A binder for this bacterial DNA-binding transcriptional regulator of the ArsR family has to cover a helical surface where aromatic and aliphatic side chains lie among arginines and acidic residues. The chemical problem is to shield the nonpolar groups from water while leaving the charged ones solvated or paired. All structures and binding outcomes here come from computation, and none has been measured.

The target sequence is: MTSSEERAGQDAEARADAFFHALADRTRRDILRRVLAGEHSVSTLAERYDMSFAAVQKHVAVLERAGLLTKRRVGRQALATGDVEAVRSMSAMLTELEGIWRGRVARMDDLLAEPSGPAAITEETTTAAPTTEKD

The starting design, a 66-residue minibinder with two helices joined by a loop, is: HKYTKKQRQATAKAFQAGVKTAKKYIEKLTSSEAGLITEKDENEKFKALETKKKSWAMLHKIEASN

Predicted starting complex, target first:
């Protein structure tokens, strides 16, 4: 893997992490869905949730930092609009990342499949994958 | 190595499935039907996003251990 490809992979990983973090909260998913359907003031959004205005502002800020919505000021109000192109571009980024990791996994499997000496400590562990998470 | 080949292959499959499902969620979010996403659909998409994140973290750990 070249230095350029490694850096591109790391940048895509960072953007994917920000995307998943932004959407790991049910309220933020609902906010994003609403602002993708139309422009909303932060005040209007706050009326829909049983939480403080400051808490809603934090959620909106997380979505904005991830590039999933933009804000514009109209007087004292901030109007939030979901960035459809930015959200759509995450699909292309995930496709790119899938290709990078698929290649890494394939190279990993090839390396681990090479014959080993009979005296070598086995690669296997007794531990299964981490427990399945339930919600 | 700390993980078996079977565990690595299972993690890679989960990652690929998670990516596919996350892409479908993005398609629904960006379609004209974004306002029609039900709570049931959100729960499925949320599970896919969490699965994707876990598979991602696991693949990174496996690569770093080599």
């Amino acid at each position: 893997m070249t230095s350029s490809e490694e850096r591109a992979g790391q940048d895509a990983e960072a953007r994917a992490d920000a995307f998943f973090h932004a959407l790991a909260d049910r309220t933020r998913r609902d906010i994003l869905r609403r602002v993708l359907a139309g422009e909303h003031s932060v005040s209007t959004l706050a009326e829909r949730y049983d939480m403080s205005f400051a808490a809603v502002q934090k959620h909106v800020a997380v979505l904005e930092r991830a590039g999933l919505l933009t804000k514009r000021r109209v007087g004292r109000q901030a109007l939030a609009t979901g960035d459809v192109e930015a959200v759509r571009s995450m699909s292309a980024m995930l496709t790119e990342l899938e290709g990078i990791w698929r290649g890494r996994v394939a190279r990993m499997d090839d390396l681990l499949a090479e014959p080993s000496g009979p005296a070598a400590i086995t690669e296997e562990t007794t531990t299964a994958a981490p427990t399945t998470e339930k919600d | 190595h700390k993980y078996t080949k079977k565990q690595r292959q299972a993690t890679a499959k989960a990652f690929q499935a998670g990516v596919k499902t996350a892409k479908k969620y993005i398609e629904k979010l960006t379609s004209s039907e974004a306002g029609l996403i039900t709570e049931k659909d959100e729960n499925e998409k949320f599970k896919a996003l969490e699965t994707k994140k876990k598979s991602w973290a696991m693949l990174h750990k496996i690569e770093a251990s080599n």

Each mutant is made from and compared with the template, meaning the best design so far. The starting design is the first template, and all mutations are in the binder.

After p.Trp56Ala, the binder is predicted to lose affinity relative to the template. Trp56, in the second helix, lies against target Glu13, Leu97 and Trp101, whereas the alanine mutant cannot be placed on the target with confidence. A methyl group probably cannot replace the broad nonpolar face of the indole. Trp56 stays.

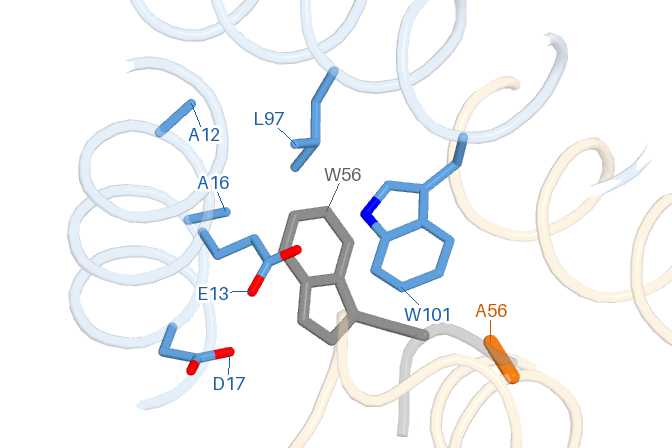
The p.Trp56Ala mutant laid onto the template's pose, with the old side chain gray, the new one orange, and target residues including Glu13, Leu97 and Trp101 blue. Dashes in these pictures mark polar contacts in a single prediction; the text goes by what most predictions agree on, which may be fewer bonds.

The binder bearing p.Leu29Asp is expected to stick to the target less well than the template. Leu29, in the first helix, meets target Leu36, and with aspartate no reliable binding geometry emerges. The likely cost is that of trading a hydrophobic contact for a carboxylate in nonpolar surroundings. Leu29 is kept.

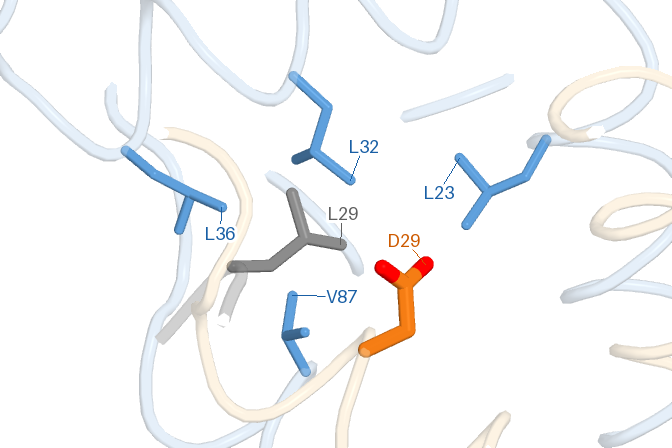
The p.Leu29Asp mutant laid onto the template's pose, beside target Leu23, Leu32, Leu36 and Val87.

With p.Lys54Gln, predicted affinity stays about where it is. Neither side chain at this second-helix position makes lasting contact with the target, which probably explains why the charge matters little. The template is unchanged.

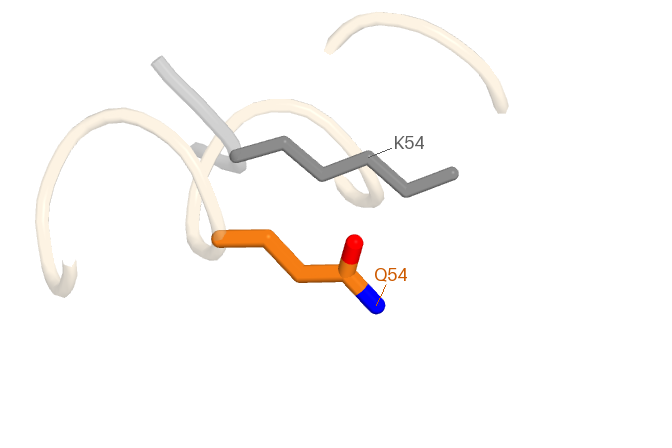
The site of p.Lys54Gln, with the template laid onto the mutant's pose and no target residue near enough to draw.

When p.Leu49Ala is present, the binder's modelled hold on the target remains much the same. Alanine, like leucine, touches target Phe20 from the second helix. Elsewhere, binder Lys23 trades contact with target Ser91 for a salt bridge to Glu98, binder Leu29 reaches target Leu32, and binder Glu42 loses its bridge to target Arg33. These shifts may offset one another. Leu49 remains.

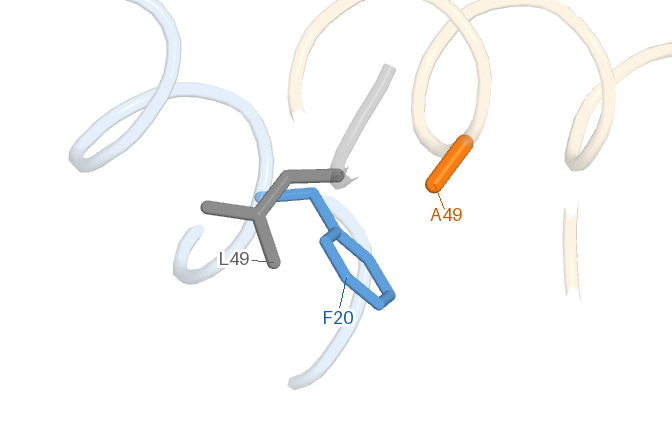
The site of p.Leu49Ala beside target Phe20, with the template laid onto the mutant's pose.

After p.Asn66Gln, computed affinity is on a par with the template's. The C-terminal asparagine only grazes target Met108, while the longer glutamine rests against it, and binder Ala22 picks up target Phe20. The added contacts bring no evident benefit, and the mutation is not kept.

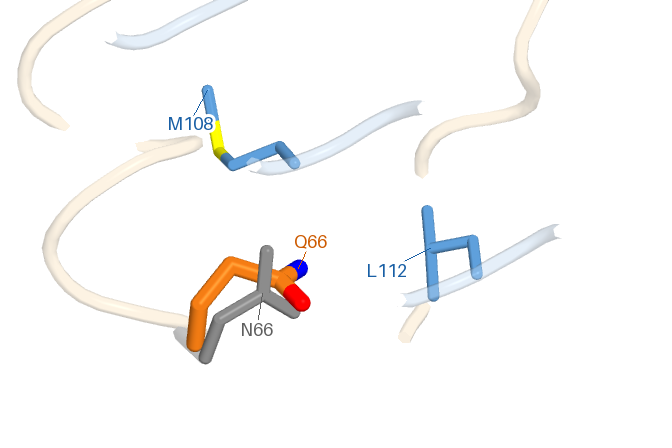
The site of p.Asn66Gln with target Met108 and Leu112.

The binder bearing p.Ala12Leu is predicted to stick far better than the template. Alanine in the first helix scarcely reaches target Val105, but leucine fits against Trp101, Arg102 and Val105, and probably fills a space that the methyl group leaves open. Hydrogen bonds also appear from binder Gln9 to target Asp109 and from binder Trp56 to target Glu13. Binder Ala22 gains contact with target Phe20, while binder Glu63 loses its packing against target Arg104. This mutant becomes the template.

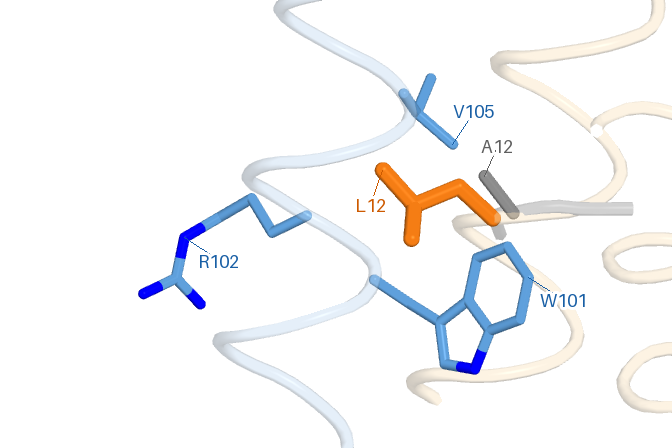
The site of p.Ala12Leu with target Trp101, Arg102 and Val105.

In the case of p.Ile37Tyr, affinity is expected to stay put. Both isoleucine and tyrosine merely brush target Arg33 from the connecting loop, so the aromatic ring appears to find no useful new surface. Ile37 stays.

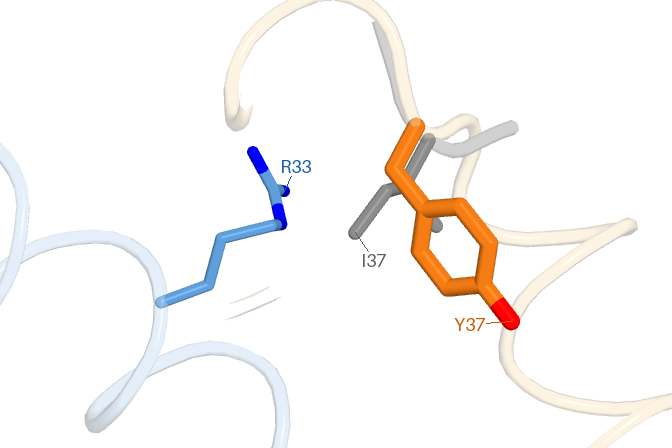
The site of p.Ile37Tyr with target Arg33.

With p.Lys52Met in place, the binder's hold is predicted to tighten. Lys52, in the second helix, has no persistent partner in this template, whereas methionine settles against target Phe20 and Leu94. An uncharged, flexible chain of similar length plausibly suits that hydrophobic patch better. Binder Glu63 gains contact with target Met108, while binder Ala22 and Phe46 lose target Phe20 and Leu23, respectively. Met52 joins Leu12 in the template.

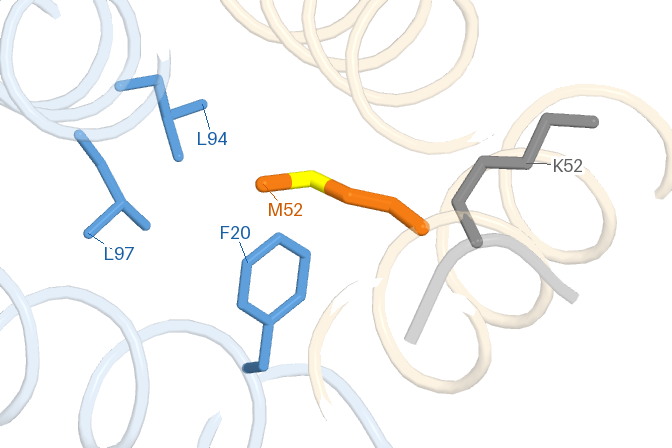
The site of p.Lys52Met with target Phe20, Leu94 and Leu97.

After p.Thr30Leu, the binder shows about the same modelled affinity as the template. Either residue lies against target Val84, Val87 and Arg88 from the first helix, but the mutant lacks the backbone hydrogen bond to Arg88. Binder His1 also parts from target Leu112, and binder Leu29 from target Leu36. The extra nonpolar bulk may just balance these losses. Thr30 is retained.

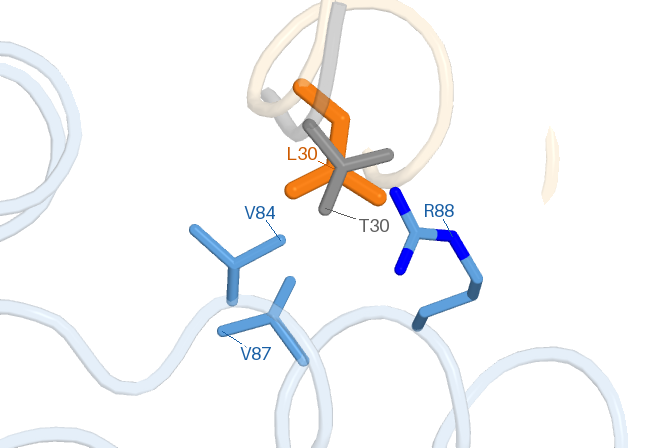
The site of p.Thr30Leu with target Val84, Val87 and Arg88.

The binder bearing p.Leu59Phe is computed to stick worse than the template. Leu59, in the second helix, contacts target Trp101, and phenylalanine adds Val105. Along the first helix, however, binder Phe15, Lys23 and Ile26 lose contact with target Trp101, Leu94 and Phe19, respectively. The larger, rigid ring may gain its local contact at the expense of the overall fit. Leu59 stays.

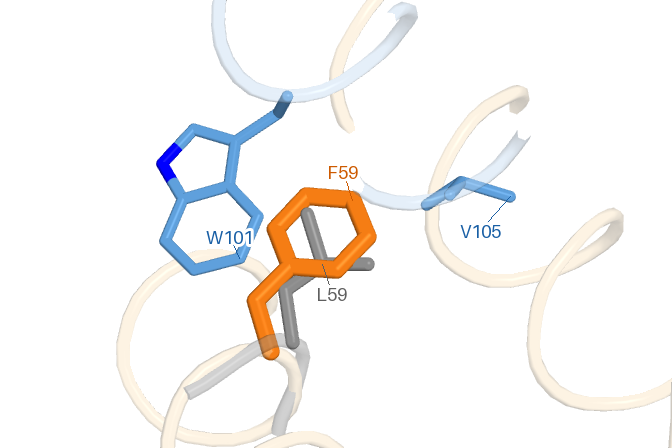
The site of p.Leu59Phe with target Trp101 and Val105.

With p.Ile37Asp, predicted affinity hardly moves. Isoleucine rests on target Arg33 in the current template, while aspartate only skims it and forms no salt bridge despite the opposite charge. Together with the tyrosine result, this suggests that the loop position contributes little. The template stands.

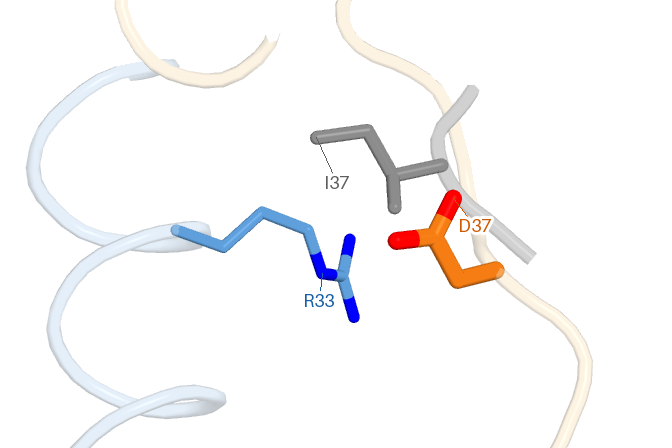
The site of p.Ile37Asp with target Arg33.

Provided p.Lys45Phe is present, the binder's hold is expected to tighten. Lysine at this second-helix position has no stable target contact, but phenylalanine nestles against target Phe19, Leu23 and Arg29. The ring probably covers exposed nonpolar surface, and removing a positive charge near the arginine may help too. Binder Leu29 gains target Leu32, although binder Phe15, Phe46 and Asn66 lose target Trp101, Arg29 and Met108, respectively. Phe45 is carried forward with Leu12 and Met52.

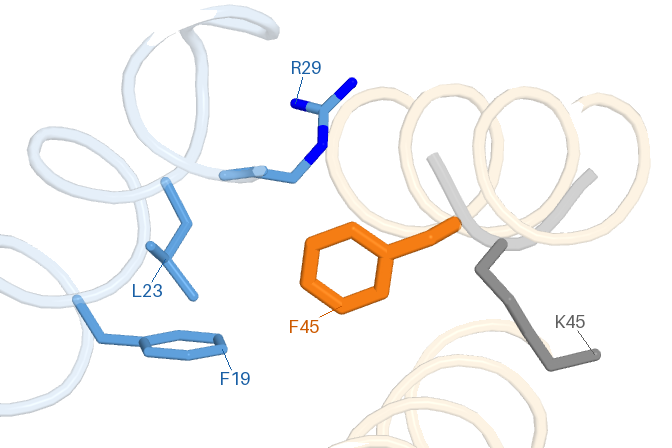
The site of p.Lys45Phe with target Phe19, Leu23 and Arg29.

After p.Gln16Arg, the binder roughly matches the template in predicted affinity. Gln16, in the first helix, lies against target Glu98 and hydrogen-bonds to it. Arginine makes a salt bridge there but also approaches target Arg102, so attraction and repulsion may cancel. Binder Glu42 gains contact with target Arg26. Gln16 is kept.

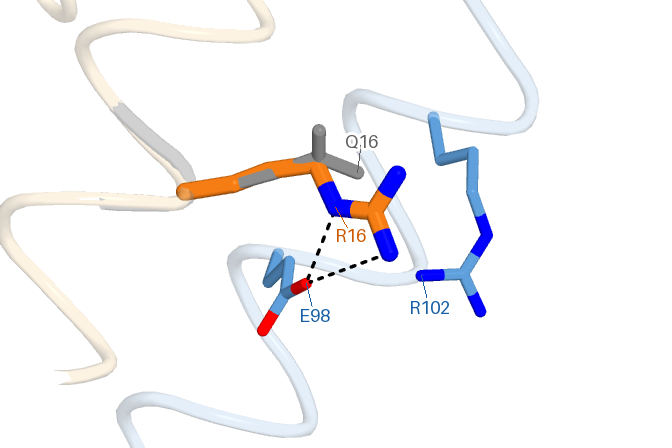
The site of p.Gln16Arg with target Glu98 and Arg102.

The binder bearing p.Glu63Trp is modelled to stick about as well as the template. Glu63, late in the second helix, touches target Trp101 and Met108 and forms a salt bridge with Arg104. Tryptophan lies against the same residues, apparently exchanging the ion pair for packing of similar worth. Glu63 remains.

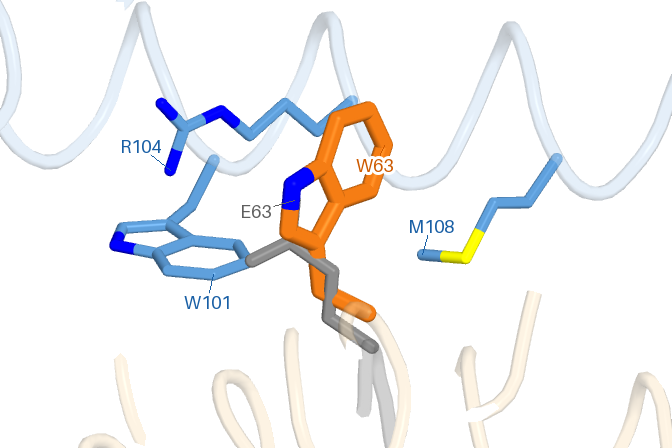
The site of p.Glu63Trp with target Trp101, Arg104 and Met108.

In the case of p.Asn66Met, affinity is expected to stay level. Asparagine makes only glancing contact with target Met108 and Leu112, while methionine lies against both and against Leu111. As with glutamine, the contacts do not explain the lack of gain, though a mobile chain end may profit little from packing. Asn66 stays.

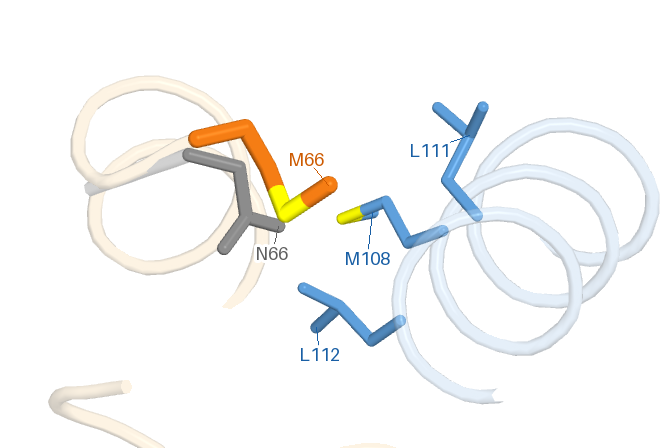
The site of p.Asn66Met with target Met108, Leu111 and Leu112.

With p.Lys23Ala in place, the predicted hold remains about as firm. Lys23, in the first helix, runs along target Ser91 and Leu94 and hydrogen-bonds to Thr95, whereas alanine hardly reaches Ser91. Binder Thr30 gains a hydrogen bond to target Arg88 and binder Met52 gains contact with target Leu94, which may compensate. The mutation is not adopted.

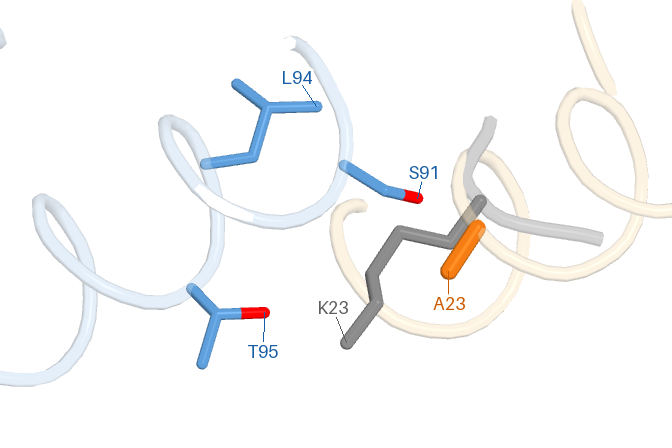
The site of p.Lys23Ala with target Ser91, Leu94 and Thr95.

After p.Leu12Met, computed affinity is about equal to the template's. Methionine keeps leucine's contacts with target Trp101, Arg102 and Val105 and adds Glu98, while binder Glu42 gains target Arg26. Either hydrophobic chain seems long enough to fill the space left by alanine. Leu12 stays.

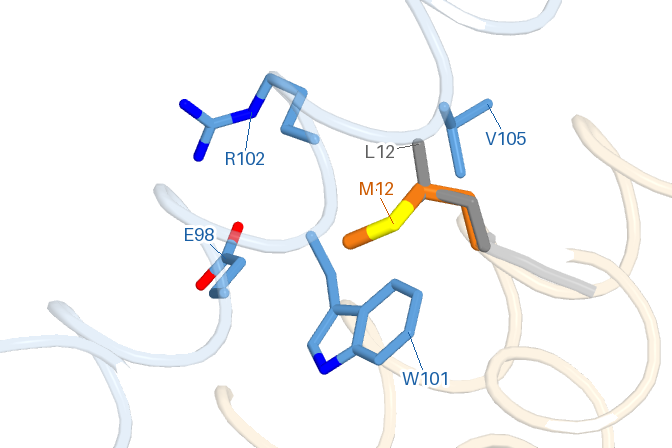
The site of p.Leu12Met with target Glu98, Trp101, Arg102 and Val105.

The best design of the series carries p.Ala12Leu, p.Lys45Phe and p.Lys52Met. It is predicted to bind far better than the starting design, and its interface is modelled with confidence. Its sequence is: HKYTKKQRQATLKAFQAGVKTAKKYIEKLTSSEAGLITEKDENEFFKALETMKKSWAMLHKIEASN

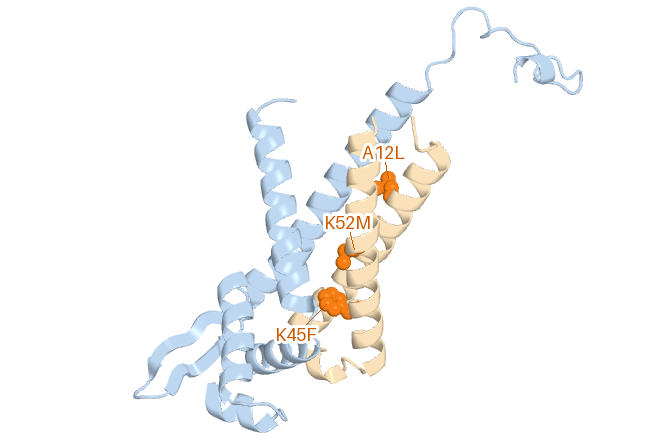
The whole final complex, with the target pale blue, the binder pale orange, and the side chains from p.Ala12Leu, p.Lys45Phe and p.Lys52Met as orange spheres.

For this target, the predictions favor well-fitted hydrophobic side chains along both binder helices. Binder position 12 does best with leucine or methionine against target Trp101, Arg102 and Val105. Phenylalanine at 45 suits target Phe19, Leu23 and Arg29, and methionine at 52 suits target Phe20, each in preference to lysine. Binder Trp56, Leu29 and Leu59 are worth keeping, though each is compared with only one alternative. Binder Phe15, Val19 and Ile26 also line the modelled interface, but their contributions are untested.

Polar contacts, including those from the binder to target Glu13, Glu98, Arg104 and Asp109, accompany this nonpolar core, and the changes tried at binder positions 16, 23 and 63 leave predicted affinity much the same. The same holds for the substitutions at 30, 37, 49, 54 and 66, even where they add contacts. The predictions argue against cutting position 12 or 56 down to alanine, placing a carboxylate at 29, or enlarging 59 to phenylalanine. What they favor is a nonpolar side chain of suitable size where a short or charged one leaves the target's hydrophobic surface uncovered along the helices.